User: The target is thioredoxin from Roseimicrobium, and the binder is a nanobody, numbered sequentially along the chain shown.
Target sequence: MITITDANFEAEVSDSSLPVIVDVWGDHCGSCRAMEPVLKQIATEREGQLKLCKLNLYDAPATGLRFNIRALPTFLFFKEGELVGRHSGTISKDGLLRVGGLL
Starting nanobody, the first parent: QVQLVESGGGSVQAGGSLRLSCAASGTISSFEFMGWFRQAPGKEREGVAALRVSTGSTYYADSVKGRFTVSLDNAKNTVYLQMNSLKPEDTALYYCAAMEKYFSDGDFRVLYSYWGQGTQVTVSA

The predicted pose of the binder on its target:
């Protein structure tokens, strides 16, 4: 999974030729940690089909404002550089893919 | 319990300026961010600007970048929003909000948990 900051968001997300899932997380977030195995499983199963990124909100406040992030974890779904879906909170693997139109 | 109180709202014509204030009733040293949100009638509340309390670094939504400035007066525990070149689409109820530095683990985390009552800004064409 690729680490996103305010500095590299455009290159890694906006310019991606693949659909992108951005995991917006933060320190001391148990539900954020609980989703890590789910994201690892998706990364393995969808290698070459999806780009998975992680963004620590505390290290990327401008991006947090840009996408109006109000809760953690939040998952953002991008296609062709456009936000096409989002979900806040824990969710199953299939549920997450369904939100992104990737199931 | 820190309370946030906004002031400085009002009516102006397009192109005008307003300065909003947000006074905190106690220490702000426990906050990571303080900032401003707004909600226009029939729309979702959206982030406008934020300031990291420890460094003074500022962050802005694209729609206000270059026109609005957020700042902090540590001596007064007061955050300001200077709004220049106002447009009718800036009309909204403006809220001051704060995010704690550290949180206990949980299943779901709300980031901004301190909010003021709001101050109205109206920009006429």
């Amino acid at each position: 999974m690729i680490t996103i900051t305010d500095a590299n968001f455009e290159a890694e997300v906006s310019d991606s030729s693949l659909p992108v899932i951005v995991d917006v997380w933060g320190d001391h977030c148990g539900s954020c940690r609980a989703m890590e195995p789910v994201l690892k499983q998706i990364a393995t199963e969808r290698e070459g089909q999806l780009k998975l990124c992680k963004l620590n909100l505390y290290d990327a406040p401008a991006t947090g404002l840009r996408f109006n992030i109000r809760a953690l974890p939040t998952f953002l779904f991008f296609k062709e550089g456009e936000l096409v879906g989002r979900h806040s909170g824990t969710i199953s693997k299939d549920g997450l893919l369904r939100v992104g139109g990737l199931l | 319990q820190v309370q946030l109180v906004e002031s400085g709202g009002g009516s102006v014509q397009a192109g005008g300026s307003l300065r909003l204030s947000c006074a905190a009733s106690g220490t702000i040293s426990s906050f990571e961010f303080m900032g401003w949100f707004r909600q226009a009638p029939g729309k979702e509340r959206e982030g406008v600007a934020a300031l990291r309390v420890s460094t003074g670094s500022t962050y802005y939504a694209d729609s206000v970048k270059g026109r609005f400035t957020v700042s902090l007066d540590n001596a007064k525990n007061t955050v300001y929003l200077q709004m220049n070149s106002l447009k009718p689409e800036d009309t909204a109820l403006y809220y001051c909000a704060a995010m704690e530095k550290y949180f206990s683990d949980g299943d779901f985390r709300v980031l901004y948990s301190y909010w003021g009552q709001g101050t109205q800004v109206t920009v006429s064409a």
Structures and outcomes here are all computed by a structural model; they are likely, but nobody has verified them by experiment. The first variant carries two substitutions, arginine 52 to leucine and leucine 111 to phenylalanine. In the parent, Arg52 in CDR2 uses its side chain to hydrogen-bond the backbone of the target's Tyr58. Leu111 in CDR3 lies against the target's Leu57, Ile69, Arg70, Ala71 and Leu72, and its backbone hydrogen-bonds the backbone of Arg70. Is this pair a favourable change for binding the target?

Expert: No, unfavourable, and by a large margin in the predictions. The parent stays. The model no longer settles on a trustworthy placement for the binder, so the new contacts of Leu52 and Phe111 can't be read. Leucine has no polar group to replace arginine's hydrogen bond, and phenylalanine may be too bulky for the place Leu111 fills. The two changes came together, so neither can be blamed alone.

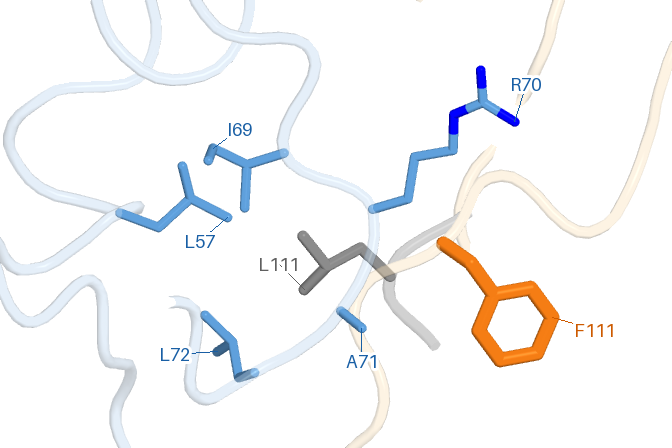
Leucine 111 to phenylalanine, with the old side chain in gray, the new one in orange and the target's Leu57, Ile69, Arg70, Ala71 and Leu72 in blue. Here and below, any dashes link polar atoms that lie close in one sampled model; some don't hold up in repeat predictions, and the text doesn't count them.

User: The next variant joins tyrosine 59 to asparagine with leucine 111 to alanine. Tyr59, in CDR2, rests against the target's Pro61 and Ala62, while Leu111 has the broad nonpolar contact and backbone bond already described. Does this variant bind more tightly or more loosely than the parent?

Expert: More loosely, according to the predictions, so the parent is kept. Asn59 still reaches Pro61 and Ala62. Ala111 keeps the backbone bond to Arg70, but its side chain now meets only that residue, and the binder's Met99 picks up Leu57. The likely reason is lost nonpolar surface, since both new side chains are smaller than the old ones. The pair doesn't show how much each contributes.

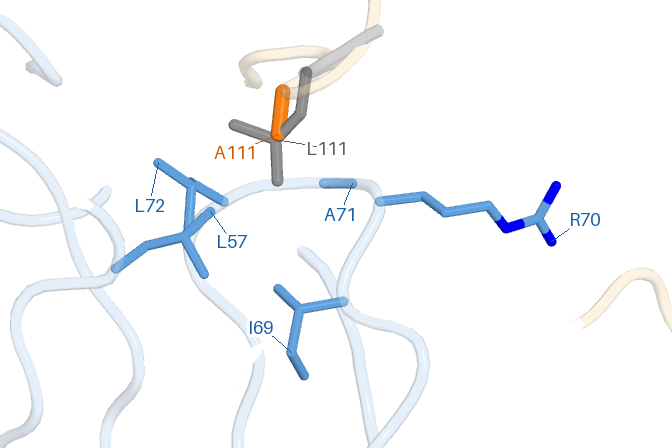
Leucine 111 to alanine, shown with the target's Leu57, Ile69, Arg70, Ala71 and Leu72.

User: Say what tyrosine 59 to methionine, made together with glutamate 100 to asparagine, does to the interaction. Tyr59 sits on Pro61 and Ala62; Glu100, in CDR3, has only a glancing contact with the target's Tyr58.

Expert: It is predicted to loosen the interaction severely, and the parent stays. The binder's placement becomes too uncertain to say what Met59 or Asn100 touches. Methionine is nonpolar and flexible but lacks tyrosine's aromatic ring, which may matter beside Pro61. Glu100 had little contact to lose, yet its share in the result remains unknown because the two substitutions were tried as a pair.

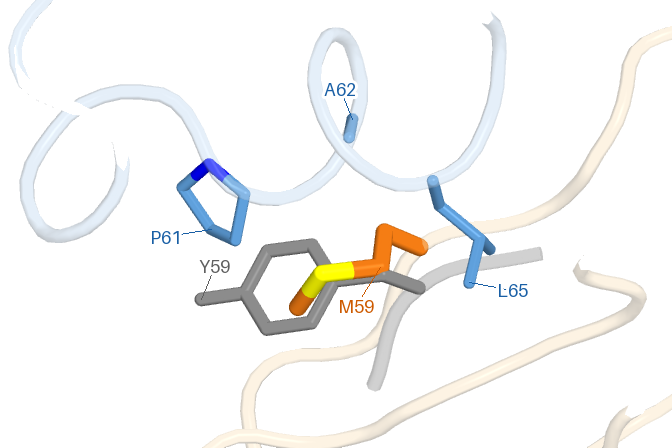
Tyrosine 59 to methionine, shown with the target's Pro61, Ala62 and Leu65.

User: True or false: relative to the parent, lysine 101 to leucine plus leucine 111 to aspartate would favor binding. Lys101, in CDR3, has no lasting contact with the target, whereas Leu111 is in the middle of that nonpolar patch beside Arg70.

Expert: False; the pair is predicted to disfavor binding strongly, and the parent is unchanged. Once more the model gives no dependable placement from which to read new contacts. A plausible cause is the negative charge of Asp111, which suits a mostly nonpolar surface poorly even with Arg70 nearby. That remains an inference, as Leu101 was introduced at the same time.

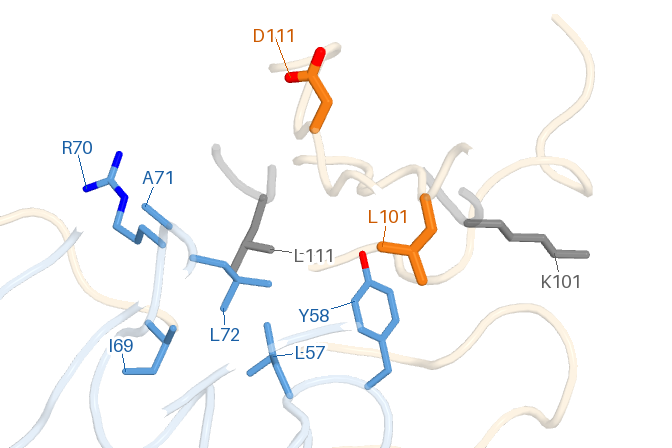
Lysine 101 to leucine and leucine 111 to aspartate, with the variant laid onto the earlier design's pose and the target's Leu57, Tyr58, Ile69, Arg70, Ala71 and Leu72 drawn.

User: Now a single substitution, tyrosine 59 to leucine, at the CDR2 position that rests on Pro61 and Ala62. Does the binder still bind the target as well as the parent?

Expert: No, it is predicted to bind far less well, and the parent stays. The placement is again too unsure for Leu59's contacts to be described. This variant isolates the position, so the loss belongs to this substitution. Leucine is nonpolar too, which suggests that greasiness alone isn't enough and that tyrosine's aromatic ring, its hydroxyl or both count here.

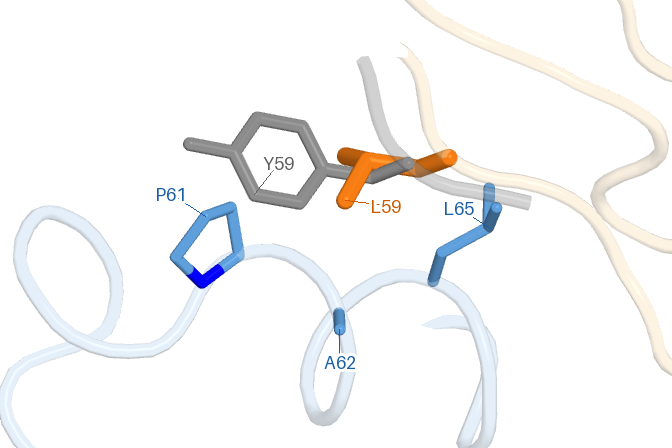
Tyrosine 59 to leucine, shown with the target's Pro61, Ala62 and Leu65.

User: Can the aspartate 105 to glycine variant out-bind the parent? Asp105, in CDR3, lies against the target's Gly30 and forms a salt bridge with the target's Arg33.

Expert: No, it ties in the predictions, and the parent is retained. Gly105 has no side chain to hold the salt bridge and keeps only faint contact with His28 and Gly30. The contacts would have suggested a loss. One inference is that this salt bridge adds little overall, perhaps because charged groups give up contact with water when they pair.

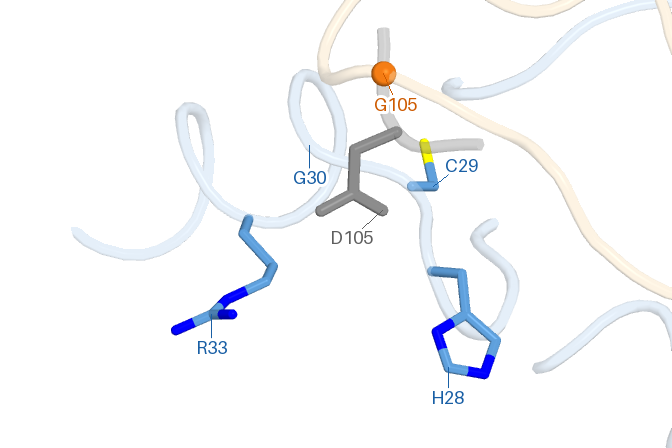
Aspartate 105 to glycine, shown with the target's His28, Cys29, Gly30 and Arg33.

User: Is valine 110 to aspartate a favourable change? Val110, in CDR3, only grazes the target's Arg70 and Ala71.

Expert: Yes, favourable: it is predicted to bind better, and this variant becomes the new parent. Asp110 itself still has only slight contact with Arg70. Around it, the binder's Phe108 gains Cys29 and Leu72, including a backbone-to-backbone hydrogen bond with Leu72. Arg109 gives up its own such bond with Leu72, and Leu111 loses Leu57. A negative charge near the positive Arg70 is a likely reason for the gain, though no salt bridge is seen.

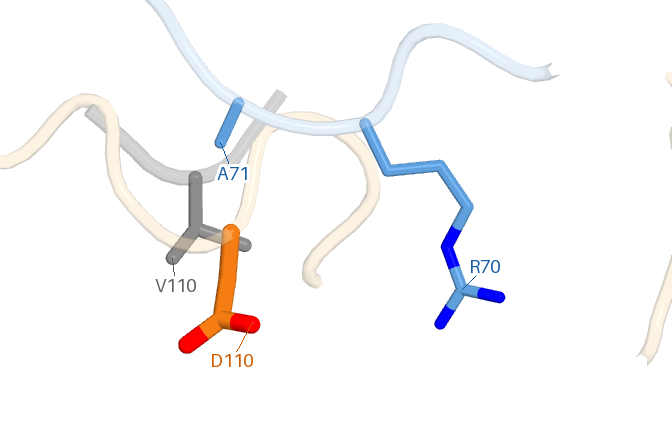
Valine 110 to aspartate, shown with the target's Arg70 and Ala71.

User: On that new parent, does arginine 109 to lysine make binding tighter or looser? Arg109, in CDR3, now makes just slight contact with Arg70 and Ala71 of the target.

Expert: Neither; it is predicted to bind about as well, so the parent stays as it is. Lys109 has the same faint contact with the same two residues. The swap keeps the positive charge and a long side chain at a spot that touches little, which probably explains why so little changes.

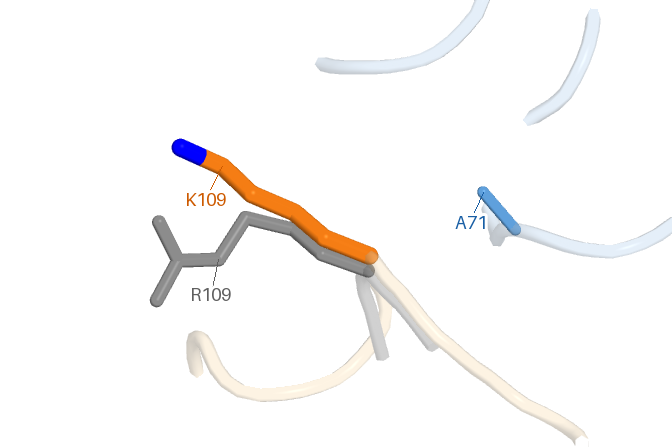
Arginine 109 to lysine, shown with the target's Ala71.

User: Say what phenylalanine 33 to aspartate, combined with aspartate 110 to asparagine, does to the interaction. Phe33, in CDR1, lies against the target's Pro61, and Asp110 is the recent change that grazes Arg70.

Expert: It is predicted to loosen the interaction, and the parent is kept. Asp33 has only marginal contact with Pro61, while Asn110 grazes Arg70 and Ala71. Aspartate is small and charged, a poor replacement for an aromatic ring against proline. Asn110 also removes the negative charge near Arg70, so both changes could contribute, and this variant can't separate them.

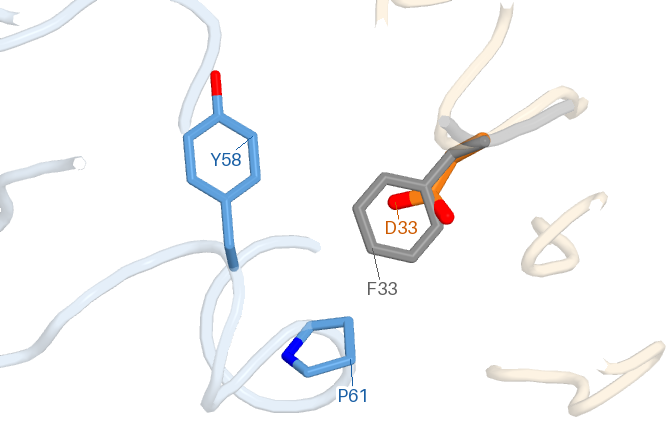
Phenylalanine 33 to aspartate, shown with the target's Tyr58 and Pro61.

User: True or false: phenylalanine 103 to tyrosine would favor binding relative to the parent. Phe103, in CDR3, makes only slight contact with the target's Tyr58.

Expert: False; binding is predicted to be about the same, and the parent remains. The contacts do shift. Tyr103 now meets Cys29 and Leu72, and the binder's Asp105 reaches Cys29 and Gly30, with its side chain hydrogen-bonding Gly30's backbone. In exchange, Phe108 loses His28, Cys29 and its backbone bond with Leu72. The gains and losses may roughly cancel.

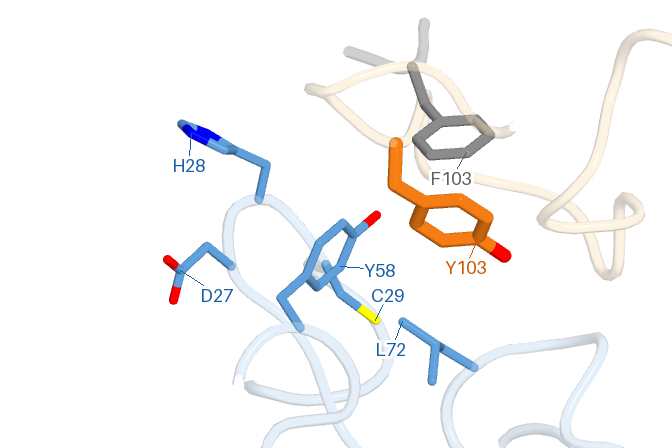
Phenylalanine 103 to tyrosine, shown with the target's Asp27, His28, Cys29, Tyr58 and Leu72.

User: With phenylalanine 33 to glutamine alone, does the binder still hold the target as well as the parent? The old ring in CDR1 rests on Pro61.

Expert: No, it is predicted to bind far less well, and the parent stays. Gln33 has only weak contact with Leu57, Tyr58 and Pro61. Phe108 gains Ala71 but loses His28 and its backbone bond with Leu72. Here the position is tested by itself, so the loss traces to this substitution. A polar side chain probably can't replace the nonpolar contact of an aromatic ring at this spot.

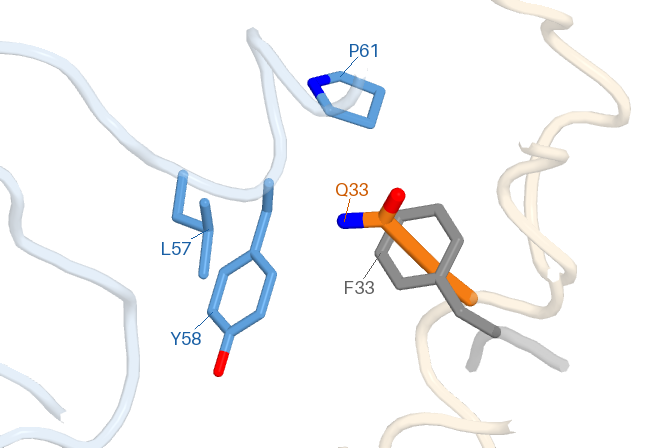
Phenylalanine 33 to glutamine, shown with the target's Leu57, Tyr58 and Pro61.

User: Can a variant with alanine 50 to valine and arginine 109 to lysine out-bind the parent? Ala50, in CDR2, touches the target's Leu65, and Arg109 makes its usual slight contact with Arg70 and Ala71.

Expert: Yes, it is predicted to bind better, and it becomes the new parent. Val50 still lies against Leu65, and Lys109 grazes the same two residues as before. Lysine 109 alone made no real difference on this same parent, so the gain points to Val50, or to the two acting together. Valine offers a little more nonpolar surface than alanine, which suits a leucine neighbour.

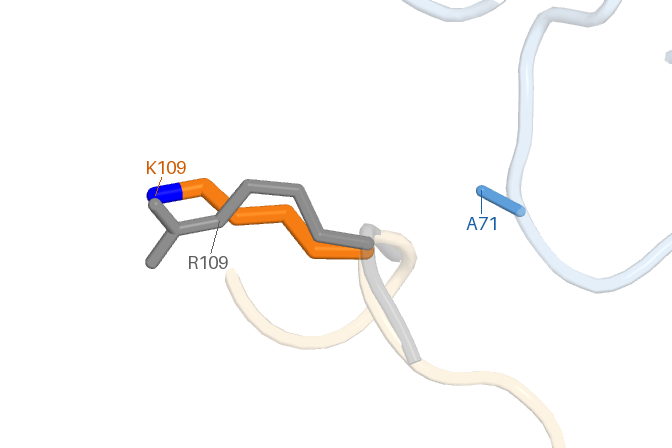
Arginine 109 to lysine, shown with the target's Ala71.

User: Is phenylalanine 108 to glutamate favourable? In this parent, Phe108 in CDR3 lies against His28, Cys29 and Leu72 of the target and shares a backbone-to-backbone hydrogen bond with Leu72.

Expert: Neutral in the predictions, neither favourable nor harmful, so the parent is unchanged. Glu108 has only slight contact with Ala71 and Leu72, and the backbone bond is gone. Meanwhile the binder's Phe103 settles against Tyr58. That new contact may offset part of what is lost, but the contacts don't fully explain why binding holds.

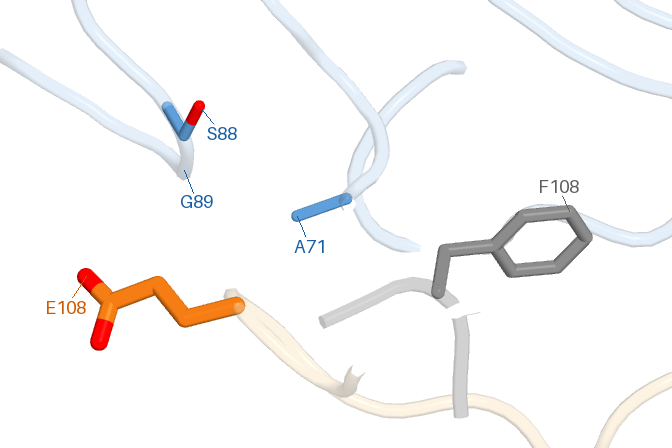
Phenylalanine 108 to glutamate, with the old binder laid onto the new pose and the target's Ala71, Ser88 and Gly89 drawn.

User: Does tyrosine 102 to serine bind more tightly or more loosely than the parent? Tyr102, in CDR3, has no lasting contact with the target.

Expert: More tightly, by prediction, and the variant becomes the new parent. Ser102's side chain hydrogen-bonds the backbone of Asp27, and the residue also rests against Tyr58. Val50 loses its contact with Leu65 in the same model. A small polar side chain may fit close to the target where the large tyrosine did not.

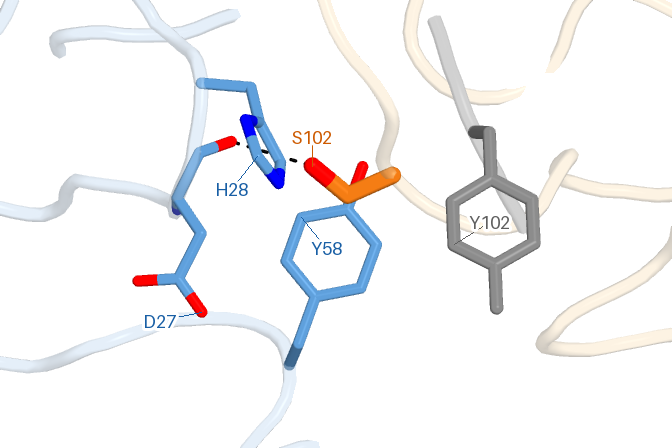
Tyrosine 102 to serine, shown with the target's Asp27, His28 and Tyr58.

User: Say what glutamate 100 to glycine with phenylalanine 108 to glutamate does on this parent. Glu100 only brushes Tyr58; Phe108 again meets His28, Cys29 and Leu72 and has its backbone bond with Leu72.

Expert: It is predicted to weaken the interaction, and the parent stays. Gly100 still brushes Tyr58. Glu108 touches Cys29, hydrogen-bonds Ser31 and keeps the backbone bond with Leu72. Other binder residues rearrange: Phe33 reaches Tyr58, Val50 regains Leu65 and Phe103 meets Leu72, but Ser102 loses both Asp27 and Tyr58. Losing Ser102's contacts is a likely part of the cost. Glu108 was neutral on an earlier parent, so the blame can't be assigned to either substitution.

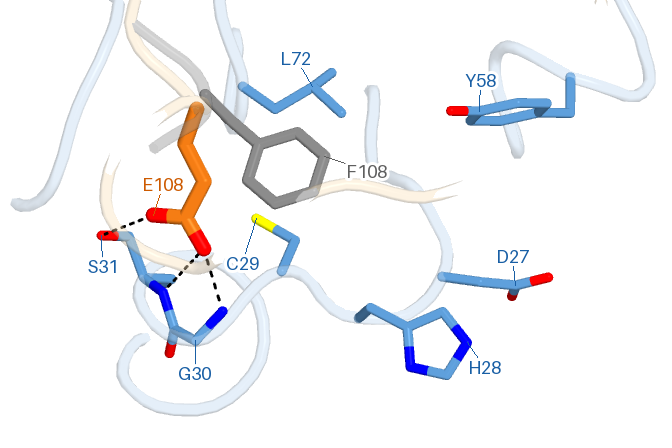
Phenylalanine 108 to glutamate, shown with the target's Asp27, His28, Cys29, Gly30, Ser31, Tyr58 and Leu72.

User: True or false: tyrosine 59 to phenylalanine plus phenylalanine 108 to tryptophan would favor binding. Tyr59 sits on Pro61 and Ala62, and Phe108 has the contacts just described for the parent.

Expert: False; the pair is predicted to disfavor binding, and the parent is kept. Phe59 and Trp108 keep every contact listed for the residues they replace. The losses are elsewhere: Ser102 lets go of Asp27 and Tyr58, and Leu111 loses Leu57. Tryptophan's extra bulk may disturb its neighbours, and Phe59 lacks tyrosine's hydroxyl, but the pair leaves their shares open.

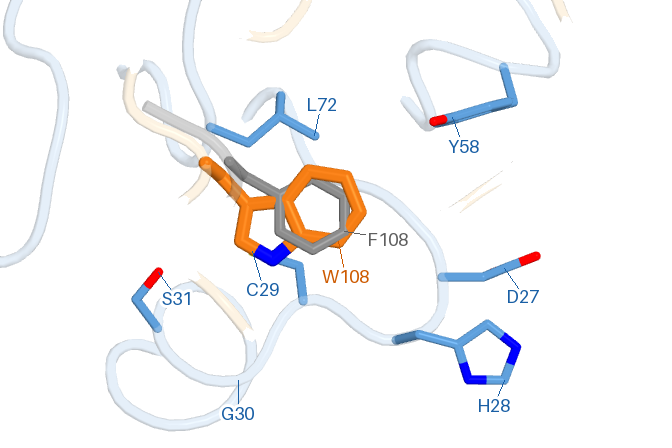
Phenylalanine 108 to tryptophan, shown with the target's Asp27, His28, Cys29, Gly30, Ser31, Tyr58 and Leu72.

User: With tyrosine 59 to serine and glycine 106 to phenylalanine, does the binder still match the parent? Tyr59 rests on Pro61 and Ala62, and Gly106, in CDR3, makes faint contact with His28.

Expert: No, it is predicted to bind less well, and the parent stays. Ser59 still reaches Pro61 and Ala62, and Phe106 grazes His28, Cys29 and Gly30. Val50 regains Leu65, while Leu111 loses Leu57. Serine offers much less surface than tyrosine, a likely handicap, though the large change at 106 may also contribute.

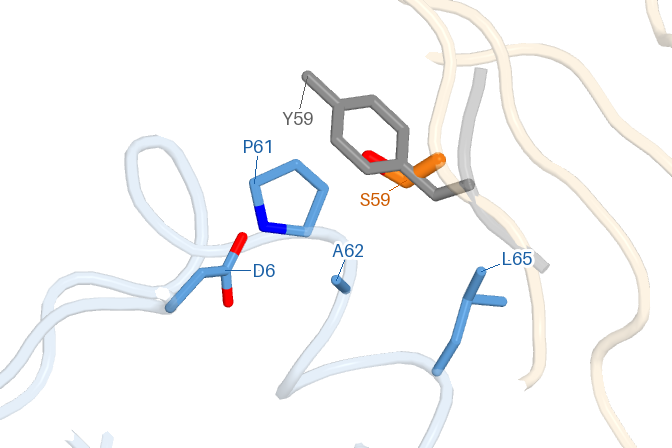
Tyrosine 59 to serine, shown with the target's Asp6, Pro61, Ala62 and Leu65.

User: Can lysine 101 to glutamine out-bind the parent? Lys101 has no lasting contact with the target.

Expert: No, it ties in the predictions, and the parent is unchanged. Gln101 has no lasting contact either. Removing a positive charge probably matters little where the side chain doesn't meet the target.

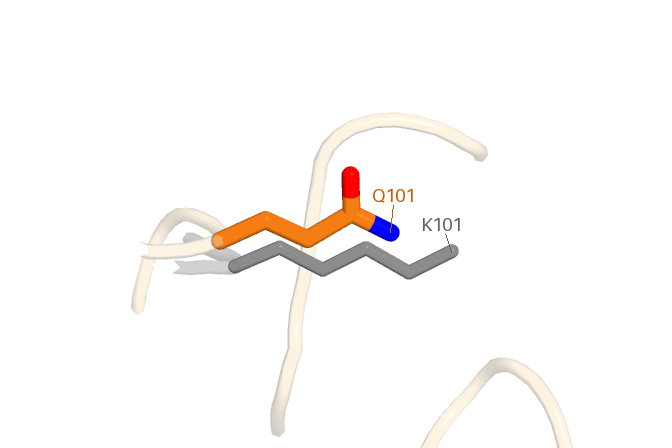
Lysine 101 to glutamine, with no target residue close enough to be drawn.

User: Is the pair phenylalanine 103 to methionine and aspartate 105 to arginine favourable? In the parent, both CDR3 residues make only slight contact with His28.

Expert: Yes, favourable: the pair is predicted to bind better, and it becomes the new parent. Met103 now lies against His28, and Arg105 lightly touches Tyr58. The binder's Phe33 and Phe108 both gain Tyr58 as well. Methionine's flexible nonpolar side chain may settle more easily than phenylalanine's rigid ring. No variant separates the two, so the credit is shared.

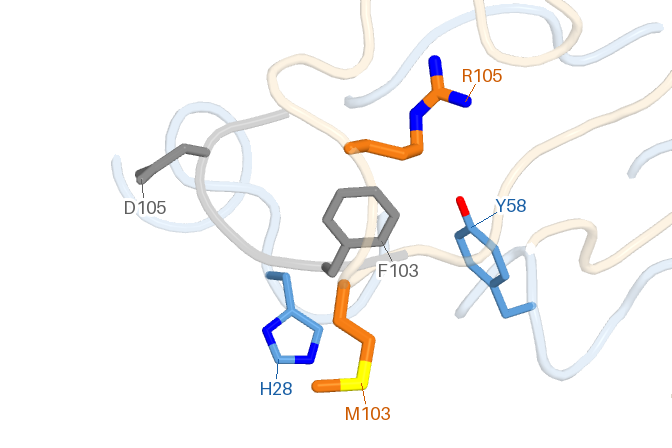
Phenylalanine 103 to methionine and aspartate 105 to arginine, with the old binder laid onto the new pose and the target's His28 and Tyr58 drawn.

User: Which design is the best overall, and how does it compare with the start?

Expert: It is this latest parent, predicted to bind far better than the starting nanobody. It carries valine 50, serine 102, methionine 103, arginine 105, lysine 109 and aspartate 110.
Best design: QVQLVESGGGSVQAGGSLRLSCAASGTISSFEFMGWFRQAPGKEREGVAVLRVSTGSTYYADSVKGRFTVSLDNAKNTVYLQMNSLKPEDTALYYCAAMEKSMSRGDFKDLYSYWGQGTQVTVSA

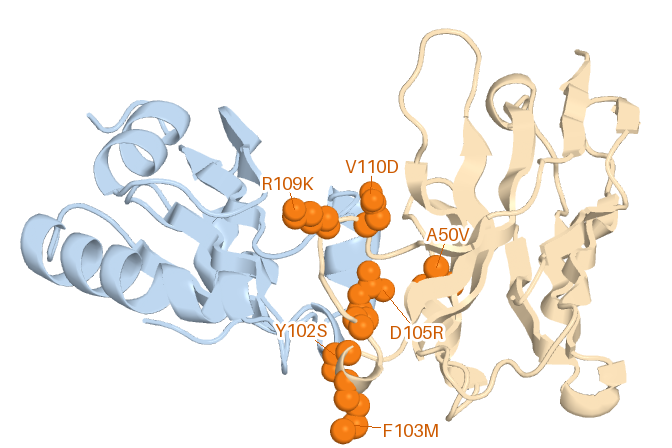
The whole complex of the best design, with the target in pale blue, the binder in pale orange and the side chains that differ from the start as orange spheres.

User: What does this target want from a binder?

Expert: The predictions favor a largely nonpolar, partly aromatic surface against the target's Leu57, Tyr58 and Pro61, continuing to Ile69, Ala71 and Leu72. At 33, keep phenylalanine: glutamine alone is predicted to cost a great deal, and aspartate also appeared in a weaker variant. At 59, keep tyrosine. Leucine alone is strongly disfavored, and every variant with asparagine, methionine, phenylalanine or serine there fell short, though each had a second change. At 111, leucine is the safest choice; phenylalanine, alanine and aspartate all appeared in losing pairs, never alone.

Near Arg70, the predictions favor an acidic residue at 110, but not at 111. At 102, a small polar serine is preferred to a large tyrosine. Valine at 50 looks helpful, although its contact with Leu65 is absent from the best design, so the reason is uncertain. Methionine at 103 with arginine at 105 is favored as a pair. At 108, phenylalanine remains the sensible choice, but the case is weaker, since glutamate alone was neutral.

Arg52's side-chain bond to Tyr58's backbone is worth keeping, though its loss was tested only alongside another change. Positions 101 and 109 tolerate the single swaps tried, glutamine and lysine, so they offer some freedom. Above all, avoid putting polar or charged side chains where Phe33 and Leu111 meet the target, and don't judge a change by its own contacts alone: several predicted losses came with contacts disappearing elsewhere in the interface.